The starting design was an antibody Fv that sat across the loops and short strands of an acetyltransferase, with both variable domains in contact. The binding effects and structures described here came from computation, not from measurement.

Target: MSKYNDLIDDATKLNEKELMEYYGYSGIFGRFQIRMKYINSWTLHRLAFSSPHSGFAIKMQRARGVEIGKNCHFNPYAFIDLIYPKLVHIEDNVTLGSFSMIFAHSNPTANLFLKNGEYPRKVGDVTIKSGAVINPGCIITSGVTIGKNSIVSPGSVVTQDVPDHCVVVGNPARVVKKIE

Starting design: VH: EVQLQESGPSLVKPSQTLSLTCSVTGDSAETFYRSWIRKFPGNKLEYMGYIGGWIDDDYHPSLKSRISITRDTSKNQYYLQLNSVTTEDTATYYCARIPLRYWGQGTSVTVSS VL: DIVLTQSPATLSVTPGDSVSLSCRASQSIMNNIHWYQQKSHESPRLLIKYAFRKLSGIPSRFSGSGSGTDFTLSINSVETEDFGMYFCQQKLRLLETFGGGTKLEIK

Modelled complex:
């Protein structure tokens, strides 16, 4: 306990190191470069998030690195991971509902104890396969695949892969129906 | 269904340029990150690099001076160009989409005189 | 860069044996390890993503474990169709790296 502040001191250096390693940057210049990457991603996301026009929102998300197929529809206020947009893969004919959230990572950003223990930063790409529908208010967590033509019902929290041609509901989301 | 198919010469002479084509069906080559991976005769895999559409591309540091990945949306294809090849570039070459769930069948390329 | 070391290089077993394949990273990569199977003249097949998440259609005898630097692919009761090459891959960096592979062969 004599080093309580050292044990729970901010995880800023570790968080910066993790991001610099992701981009291959180093040194004081690397710290500046990761901040510029974040600001650019945030700025483009802000433009996409607030857009009433789906096509413009999709252009802005593609510009920051989200992979988006053809013939998709993004409703206003869709959120996609700010740090790892390149780990989010949206195939053709996908609909994103308003206030849906897609995360490709987890990190106890303010807590060095957890980060040095059982809860380090984790990244996991998200794939939303062709024709899937993400209804309003859904949370899609890191590392999951949403199967072809599946429906994520409003307000669902998806923590596991969703099979093709299924309807899922709840927190955590569970399959409640197969689509024939 | 997404399908990727490699094509190109099976034999290339040292110091020449290796040019390979990846033909894409069930998907648009205009979108998604597109990559090339190779497997050497000792079964060692090397991720060569990717093209990310209009924003960024990146390549393996050892290949940066002689590799180029490009795409042609009108033909739904993307390409690998590897300049100044040596016998150490003999490998099976695969095209792939990120995430690496979609791989081509691979094409064998031998570099010899 | 992040180096993945697979061991053993070759593993000779009889069908029905249970085996474990090791992949060790030169630095912590969290859970960012992916396991591939490659049979002769085929493209690699993804078996397990993110250390333990088995893909749809992968037999129940396959499982993955580990975090940080040490990772294991386990095959419970090897079948004749399981022989081939097994690779681990990290995707923590944008430019990914692969392990050197383990050949699983019939004894």
């Amino acid at each position: 306990m004599s080093k309580y502040n050292d044990l729970i001191d901010d995880a800023t250096k570790l968080n910066e190191k993790e991001l610099m390693e992701y981009y291959g940057y180093s040194g004081i210049f690397g710290r500046f470069q990761i901040r510029m990457k974040y600001i650019n991603s945030w700025t483009l996301h802000r433009l996409a998030f607030s857009s009433p026009h789906s096509g413009f929102a999709i252009k802005m998300q593609r510009a920051r690195g989200v992979e988006i197929g053809k013939n998709c529809h993004f409703n206003p206020y869709a959120f996609i991971d700010l740090i790892y947009p390149k780990l989010v893969h949206i195939e053709d004919n996908v609909t994103l509902g308003s206030f849906s959230m897609i995360f490709a990572h987890s990190n106890p950003t303010a807590n060095l104890f957890l980060k040095n223990g059982e809860y380090p930063r984790k990244v996991g790409d998200v794939t939303i396969k062709s024709g899937a529908v993400i209804n309003p208010g859904c949370i899609i967590t890191s590392g999951v695949t949403i199967g072809k033509n599946s429906i994520v019902s409003p307000g669902s929290v998806v923590t596991q892969d969703v099979p093709d041609h299924c309807v899922v509901v709840g927190n955590p989301a569970r399959v409640v129906k197969k689509i024939e | 269904e997404v399908q990727l198919q490699e094509s190109g010469p099976s034999l290339v002479k040292p110091s020449q340029t290796l040019s390979l084509t990846c033909s894409v069906t069930g998907d648009s080559a205009e979108t998604f990150y597109r990559s090339w991976i190779r497997k050497f005769p000792g079964n060692k895999l090397e991720y060569m690099g990717y093209i990310g559409g209009w924003i960024d591309d990146d390549y393996h540091p050892s290949l940066k001076s002689r590799i180029s990945i490009t795409r042609d949306t009108s033909k739904n294809q993307y390409y690998l160009q590897l300049n100044s090849v040596t016998t150490e570039d003999t490998a099976t070459y695969y095209c792939a989409r990120i995430p690496l769930r979609y791989w081509g069948q691979g094409t064998s390329v031998t570099v010899s005189s | 860069d992040i180096v993945l070391t697979q061991s053993p290089a070759t593993l000779s077993v009889t069908p029905g044996d249970s085996v474990s394949l090791s992949c060790r990273a030169s630095q912590s990569i969290m859970n960012n390890i992916h396991w591939y199977q490659q049979k002769s003249h085929e493209s690699p097949r993804l078996l397990i993503k993110y250390a333990f998440r088995k893909l749809s259609g992968i037999p129940s005898r396959f499982s993955g474990s580990g975090s940080g630097t040490d990772f294991t692919l386990s095959i419970n009761s090897v079948e004749t169709e399981d022989f081939g090459m097994y690779f681990c891959q990290q995707k923590l960096r944008l430019l990914e790296t692969f392990g050197g592979g383990t050949k699983l062969e019939i004894k």

Residues were numbered sequentially along each chain, not by an antibody scheme. VH covered the target loop around E67 and formed salt bridges to target K70, K86, E91 and K148. VL lay along target R121 to D125 and S142 to T145, while its CDR3 reached the helix carrying target E21 and Y22.

The first step made the CDR3 edit VH Y102→R, where the tyrosine had grazed target E91 and K129. With this edit, the predictions suggested, the binder might well hold the target less avidly. The arginine found no steady partner, and its charge may have been unwelcome near target K129. The starting design remained the baseline.

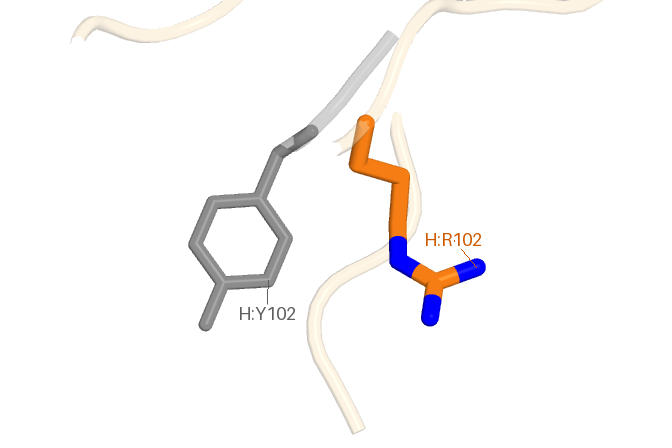
VH Y102→R, with the old binder laid onto the new pose and no target residue near enough to draw; close-ups show old side chains in gray, new ones in orange and target residues in blue. Each close-up shows one of several predicted models, with close polar atoms joined by dashes; a bond that most other predictions lack is treated as absent in the text.

The second step combined VH W54→N and VH R101→Y. The tryptophan, in CDR2, had no steady contact, and the arginine, in CDR3, lay near the like charge of target K129. Judged against the baseline, the variant's predicted hold was firmer, and both edits were kept. VH N54 also lacked a partner, but VH Y101 hydrogen-bonded to target T145. Trading repulsion for a hydrogen bond was a plausible cause, although neither edit was tested alone.

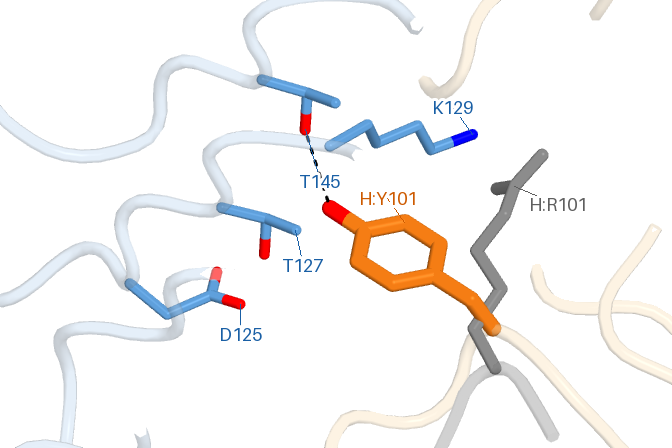
VH R101→Y with target D125, T127, K129 and T145.

The third step made VH T31→Y, VL M30→I and VL L94→E. The threonine had skimmed target I68 and G69, the methionine had rested on target R121 and V123, and the leucine had only brushed target K86. The predicted call was enhanced binding, and all three entered the baseline. VH Y31 spread over target R62, I68, G69 and K70, and VL I30 met target P120. VL E94 lay against target Y22 and Y23 and formed a salt bridge with target K86. Together these gains apparently outweighed losses that included the salt bridge from VH E30 to target K70.

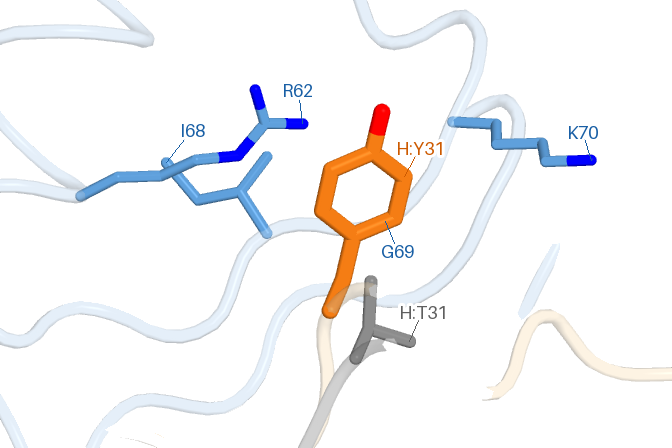
VH T31→Y with target R62, I68, G69 and K70.

The fourth step tested VH Y33→F, VH Y102→E and VL R53→P. VH Y33 had contacted target E67 and K86, with a backbone hydrogen bond to the former. VH Y102 had by then gained a hydrogen bond to target E91, and VL R53 had bonded to the backbone of target S142 and G143. The variant's modelled bond with the target was weaker than the baseline's, and it was dropped. VH F33 touched only target E67, VH E102 grazed target K129, and the proline had no steady contact. Hydrogen bonds vanished at all three sites, a likely cost that could not be assigned to any one edit.

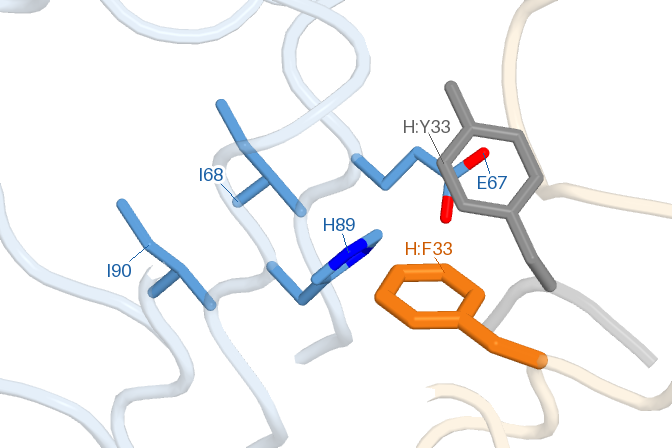
VH Y33→F with target E67, I68, H89 and I90, the old binder laid onto the new pose.

The fifth step made VH G53→L at a CDR2 glycine with no steady target contact. The interface was computed to bind about as before, so the baseline stood. The leucine did reach target G65 and E67, but the added contact brought no evident benefit.

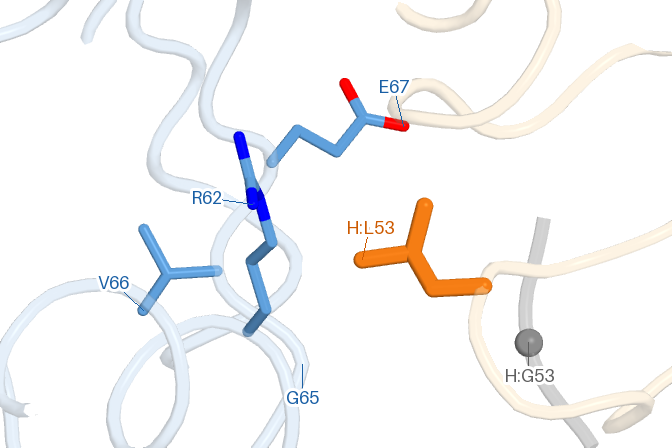
VH G53→L with target R62, G65, V66 and E67.

The sixth step, VH Y33→G, removed the CDR1 ring that had lain against target E67 and K86. The binder was predicted to hold the target more avidly, and the edit was kept. The glycine preserved the backbone hydrogen bond to target E67 and added nothing. The contacts did not explain the gain, though relief of crowding was one possibility.

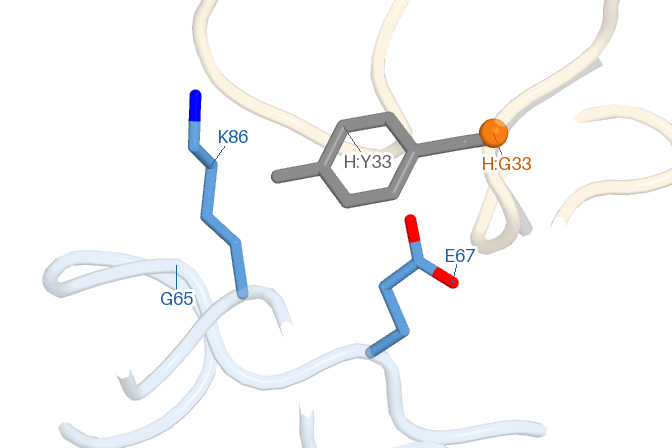
VH Y33→G with target G65, E67 and K86.

The seventh step, VH Y31→D, replaced the tyrosine covering target R62, I68, G69 and K70. Relative to the baseline, the computed hold was looser, and the tyrosine stayed. The aspartate touched target G69 and formed a salt bridge with target K70, but it lost target R62 and I68 and sat near the like charge of target D92. Broad aromatic coverage seemed to be worth more here than an ion pair.

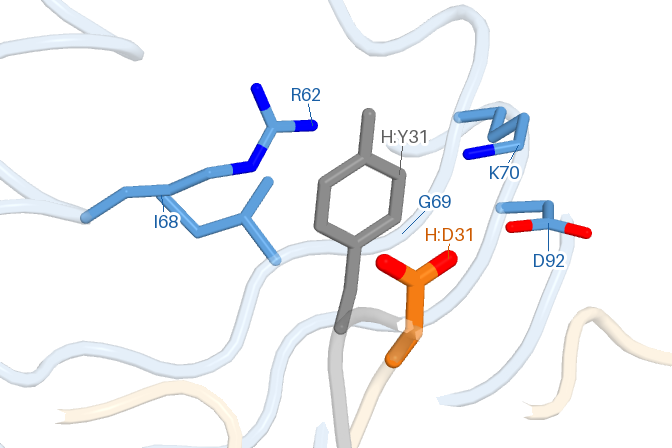
VH Y31→D with target R62, I68, G69, K70 and D92.

The eighth step repeated VH G53→L on the baseline carrying VH G33, where VH G53 lightly touched target E67. The prediction was enhanced binding, and the leucine was adopted. It again lay against target G65 and E67, while VH F32 gained contact with target I68 and VH P99 with target D125. Since the same edit had been neutral alongside VH Y33, removing that ring may have let the leucine and the surrounding loops settle more favorably.

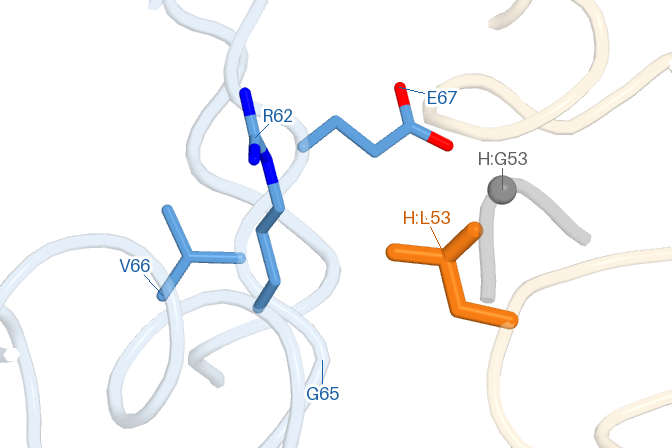
VH G53→L in the VH G33 background, with target R62, G65, V66 and E67.

The ninth step combined VH L53→Y, VH P99→L and VL R53→Y. The leucine had covered target G65 and E67, the proline had rested on target H89 and D125, and the arginine had bonded to the backbone of target S142. The predicted bond with the target was weaker than in the baseline, and none of the edits was kept. VH Y53 met target R62 instead, VH L99 retained only target H89, and VH Y101 switched its hydrogen bond from target T145 to D125. VL Y53 bonded to target S142 and lay against target G143, which apparently did not offset the changes in VH.

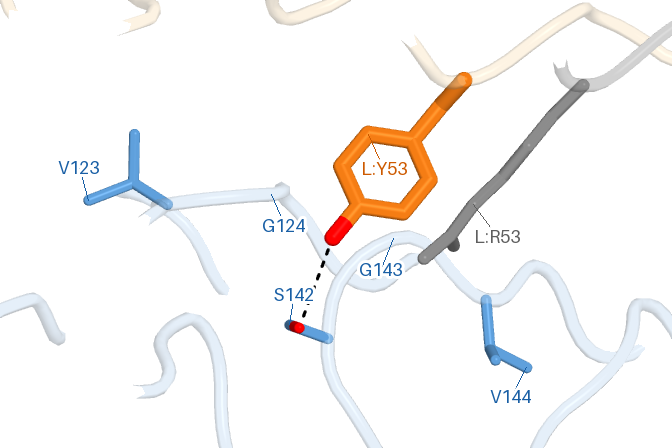
VL R53→Y with target V123, G124, S142, G143 and V144.

The tenth step made VH F32→L, where the ring had lain along target E67, I68 and G69. The interface was modelled as binding worse, and the phenylalanine stayed. The leucine touched the same residues, but VH L53 left target G65 and E67 for R62. A flat ring probably fitted this stretch better and helped position CDR2.

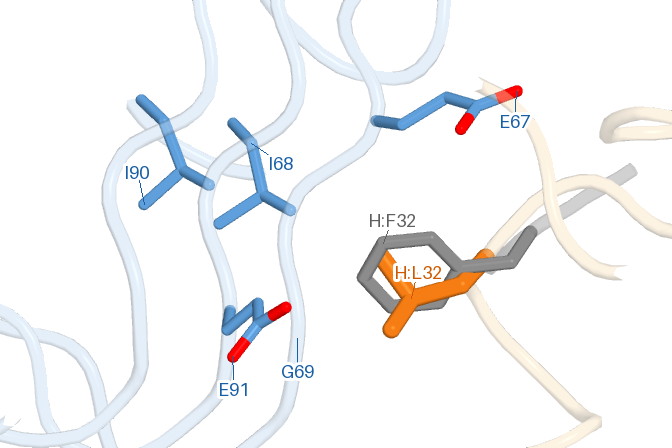
VH F32→L with target E67, I68, G69, I90 and E91.

The eleventh step tested VH L53→Y, VH I98→T and VL N32→I. The leucine had contacted target G65 and E67, the isoleucine had skimmed target H89 and D125, and the asparagine had hydrogen-bonded to the backbone of target V123. The binder was expected to hold the target far less avidly, and the variant was discarded. VH Y53 again met target R62, VH Y101 again lost target T145, and VH T98 made only glancing contact. VL I32 touched target Y22 and V123, but its side chain could not hydrogen-bond. That loss may have deepened the decline, although no edit was isolated.

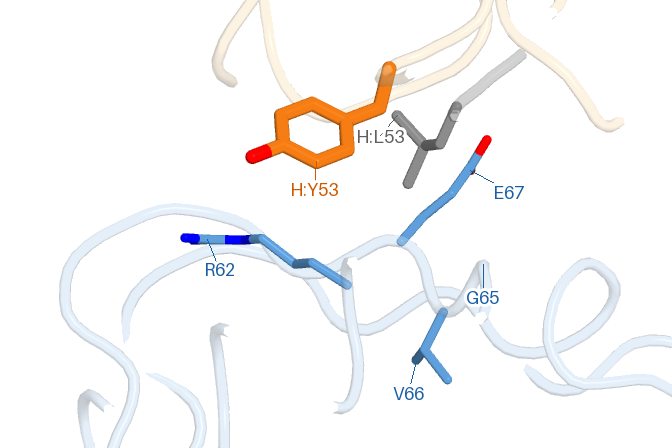
VH L53→Y with target R62, G65, V66 and E67.

The twelfth step paired VH P99→A with VL N31→S. The proline had rested on target H89 and D125, and the asparagine had brushed target K122. The predicted hold was neither appreciably firmer nor looser, leaving the baseline unchanged. The alanine grazed target H89, D125 and T127, and the serine had no steady contact. VH D56 lost its salt bridge to target K86 as VH Y50 gained contact there. Both edited sites appeared to tolerate smaller side chains.

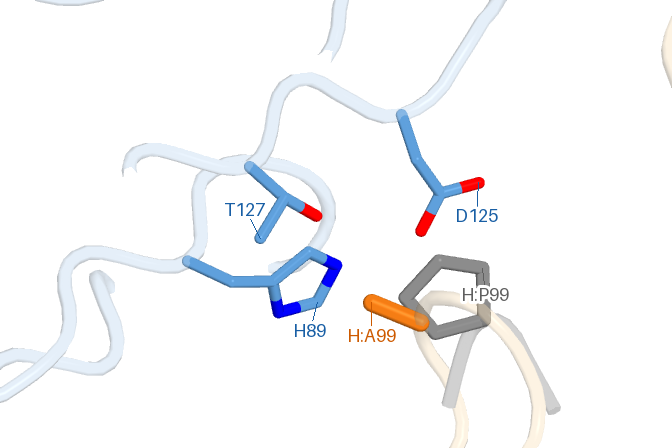
VH P99→A with target H89, D125 and T127.

The thirteenth step made the CDR3 edit VH I98→N, where the isoleucine had lightly touched target H89 and D125. The computed call was enhanced binding, and the edit joined the baseline. The asparagine only brushed target E67 and H89, so the contacts offered no clear explanation. An amide may have suited these polar surroundings, though threonine, also polar, had appeared in a much poorer combination.

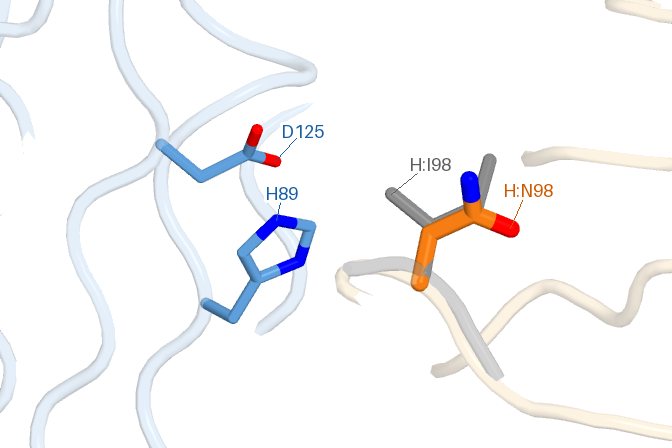
VH I98→N with target H89 and D125.

The fourteenth step made VL L92→F, VL R93→Y and VL E94→L. The leucine had skimmed target Y22, and the arginine had formed a salt bridge and a hydrogen bond with target E21. The glutamate had contacted target Y22 and Y23 and paired with target K86. The modelled bond was about as strong as in the baseline, which was retained. VL F92 still only skimmed target Y22, VL Y93 lay against target E21 and Y22, and VL L94 kept the glutamate's packing and its backbone hydrogen bond to target Y22. Nonpolar contact, perhaps helped by new polar bonds elsewhere, seemed to compensate for the lost salt bridges.

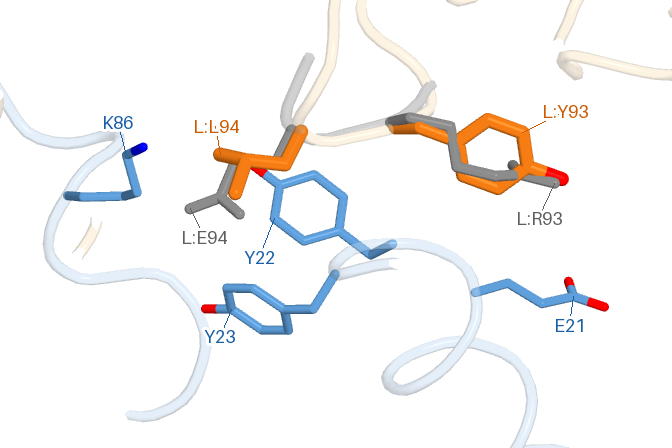
VL E94→L and VL R93→Y with target E21, Y22, Y23 and K86.

The fifteenth step made VL K54→L at a CDR2 lysine with no steady target contact. The interface was predicted to bind essentially no differently, and the edit was not kept. The leucine also lacked a partner, consistent with a position outside the interface.

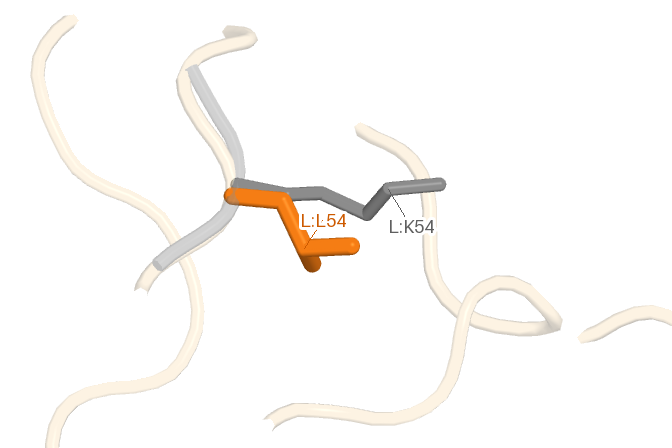
VL K54→L, with no target residue near enough to draw.

The best design overall came from the thirteenth step and carried VH T31→Y, Y33→G, G53→L, W54→N, I98→N and R101→Y, with VL M30→I and L94→E. It was predicted to bind far better than the starting design, and its modelled interface was a confident one.

Final design: VH: EVQLQESGPSLVKPSQTLSLTCSVTGDSAEYFGRSWIRKFPGNKLEYMGYIGLNIDDDYHPSLKSRISITRDTSKNQYYLQLNSVTTEDTATYYCARNPLYYWGQGTSVTVSS VL: DIVLTQSPATLSVTPGDSVSLSCRASQSIINNIHWYQQKSHESPRLLIKYAFRKLSGIPSRFSGSGSGTDFTLSINSVETEDFGMYFCQQKLRELETFGGGTKLEIK

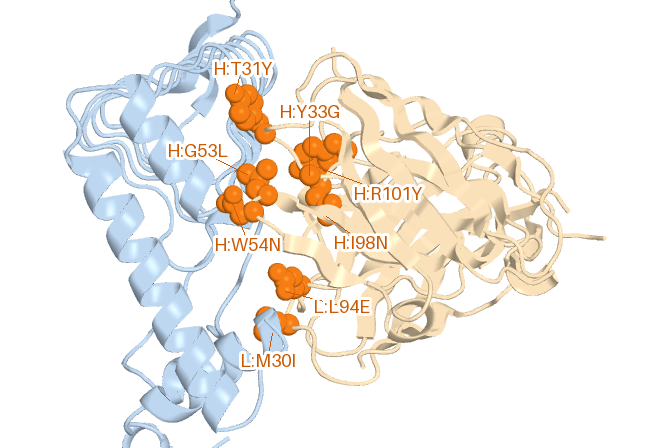
The final complex, with the target in pale blue, the binder in pale orange and side chains that differ from the start as orange spheres.

Against the target surface from R62 to K70, the predictions favored aromatic rings at VH 31 and 32, glycine at VH 33 and, given that glycine, leucine at VH 53. In VH CDR3 they favored asparagine at 98 and tyrosines at 101 and 102, which hydrogen-bonded to target T145 and E91, respectively. The preferred VL kept polar side chains at 32, 49 and 53 to bond with the backbone of target V123, G143 and S142. Salt bridges from VH D56 and VL E94 to target K86, and from VL R93 to target E21, appeared replaceable, whereas the one from VH R97 to target E91 was never tested directly. The predictions disfavored aspartate at VH 31, leucine at VH 32 and arginine at VH 102. On evidence from combined edits only, they also disfavored tyrosine at VH 53, arginine at VH 101, glutamate at VH 102, isoleucine at VL 32 and proline at VL 53.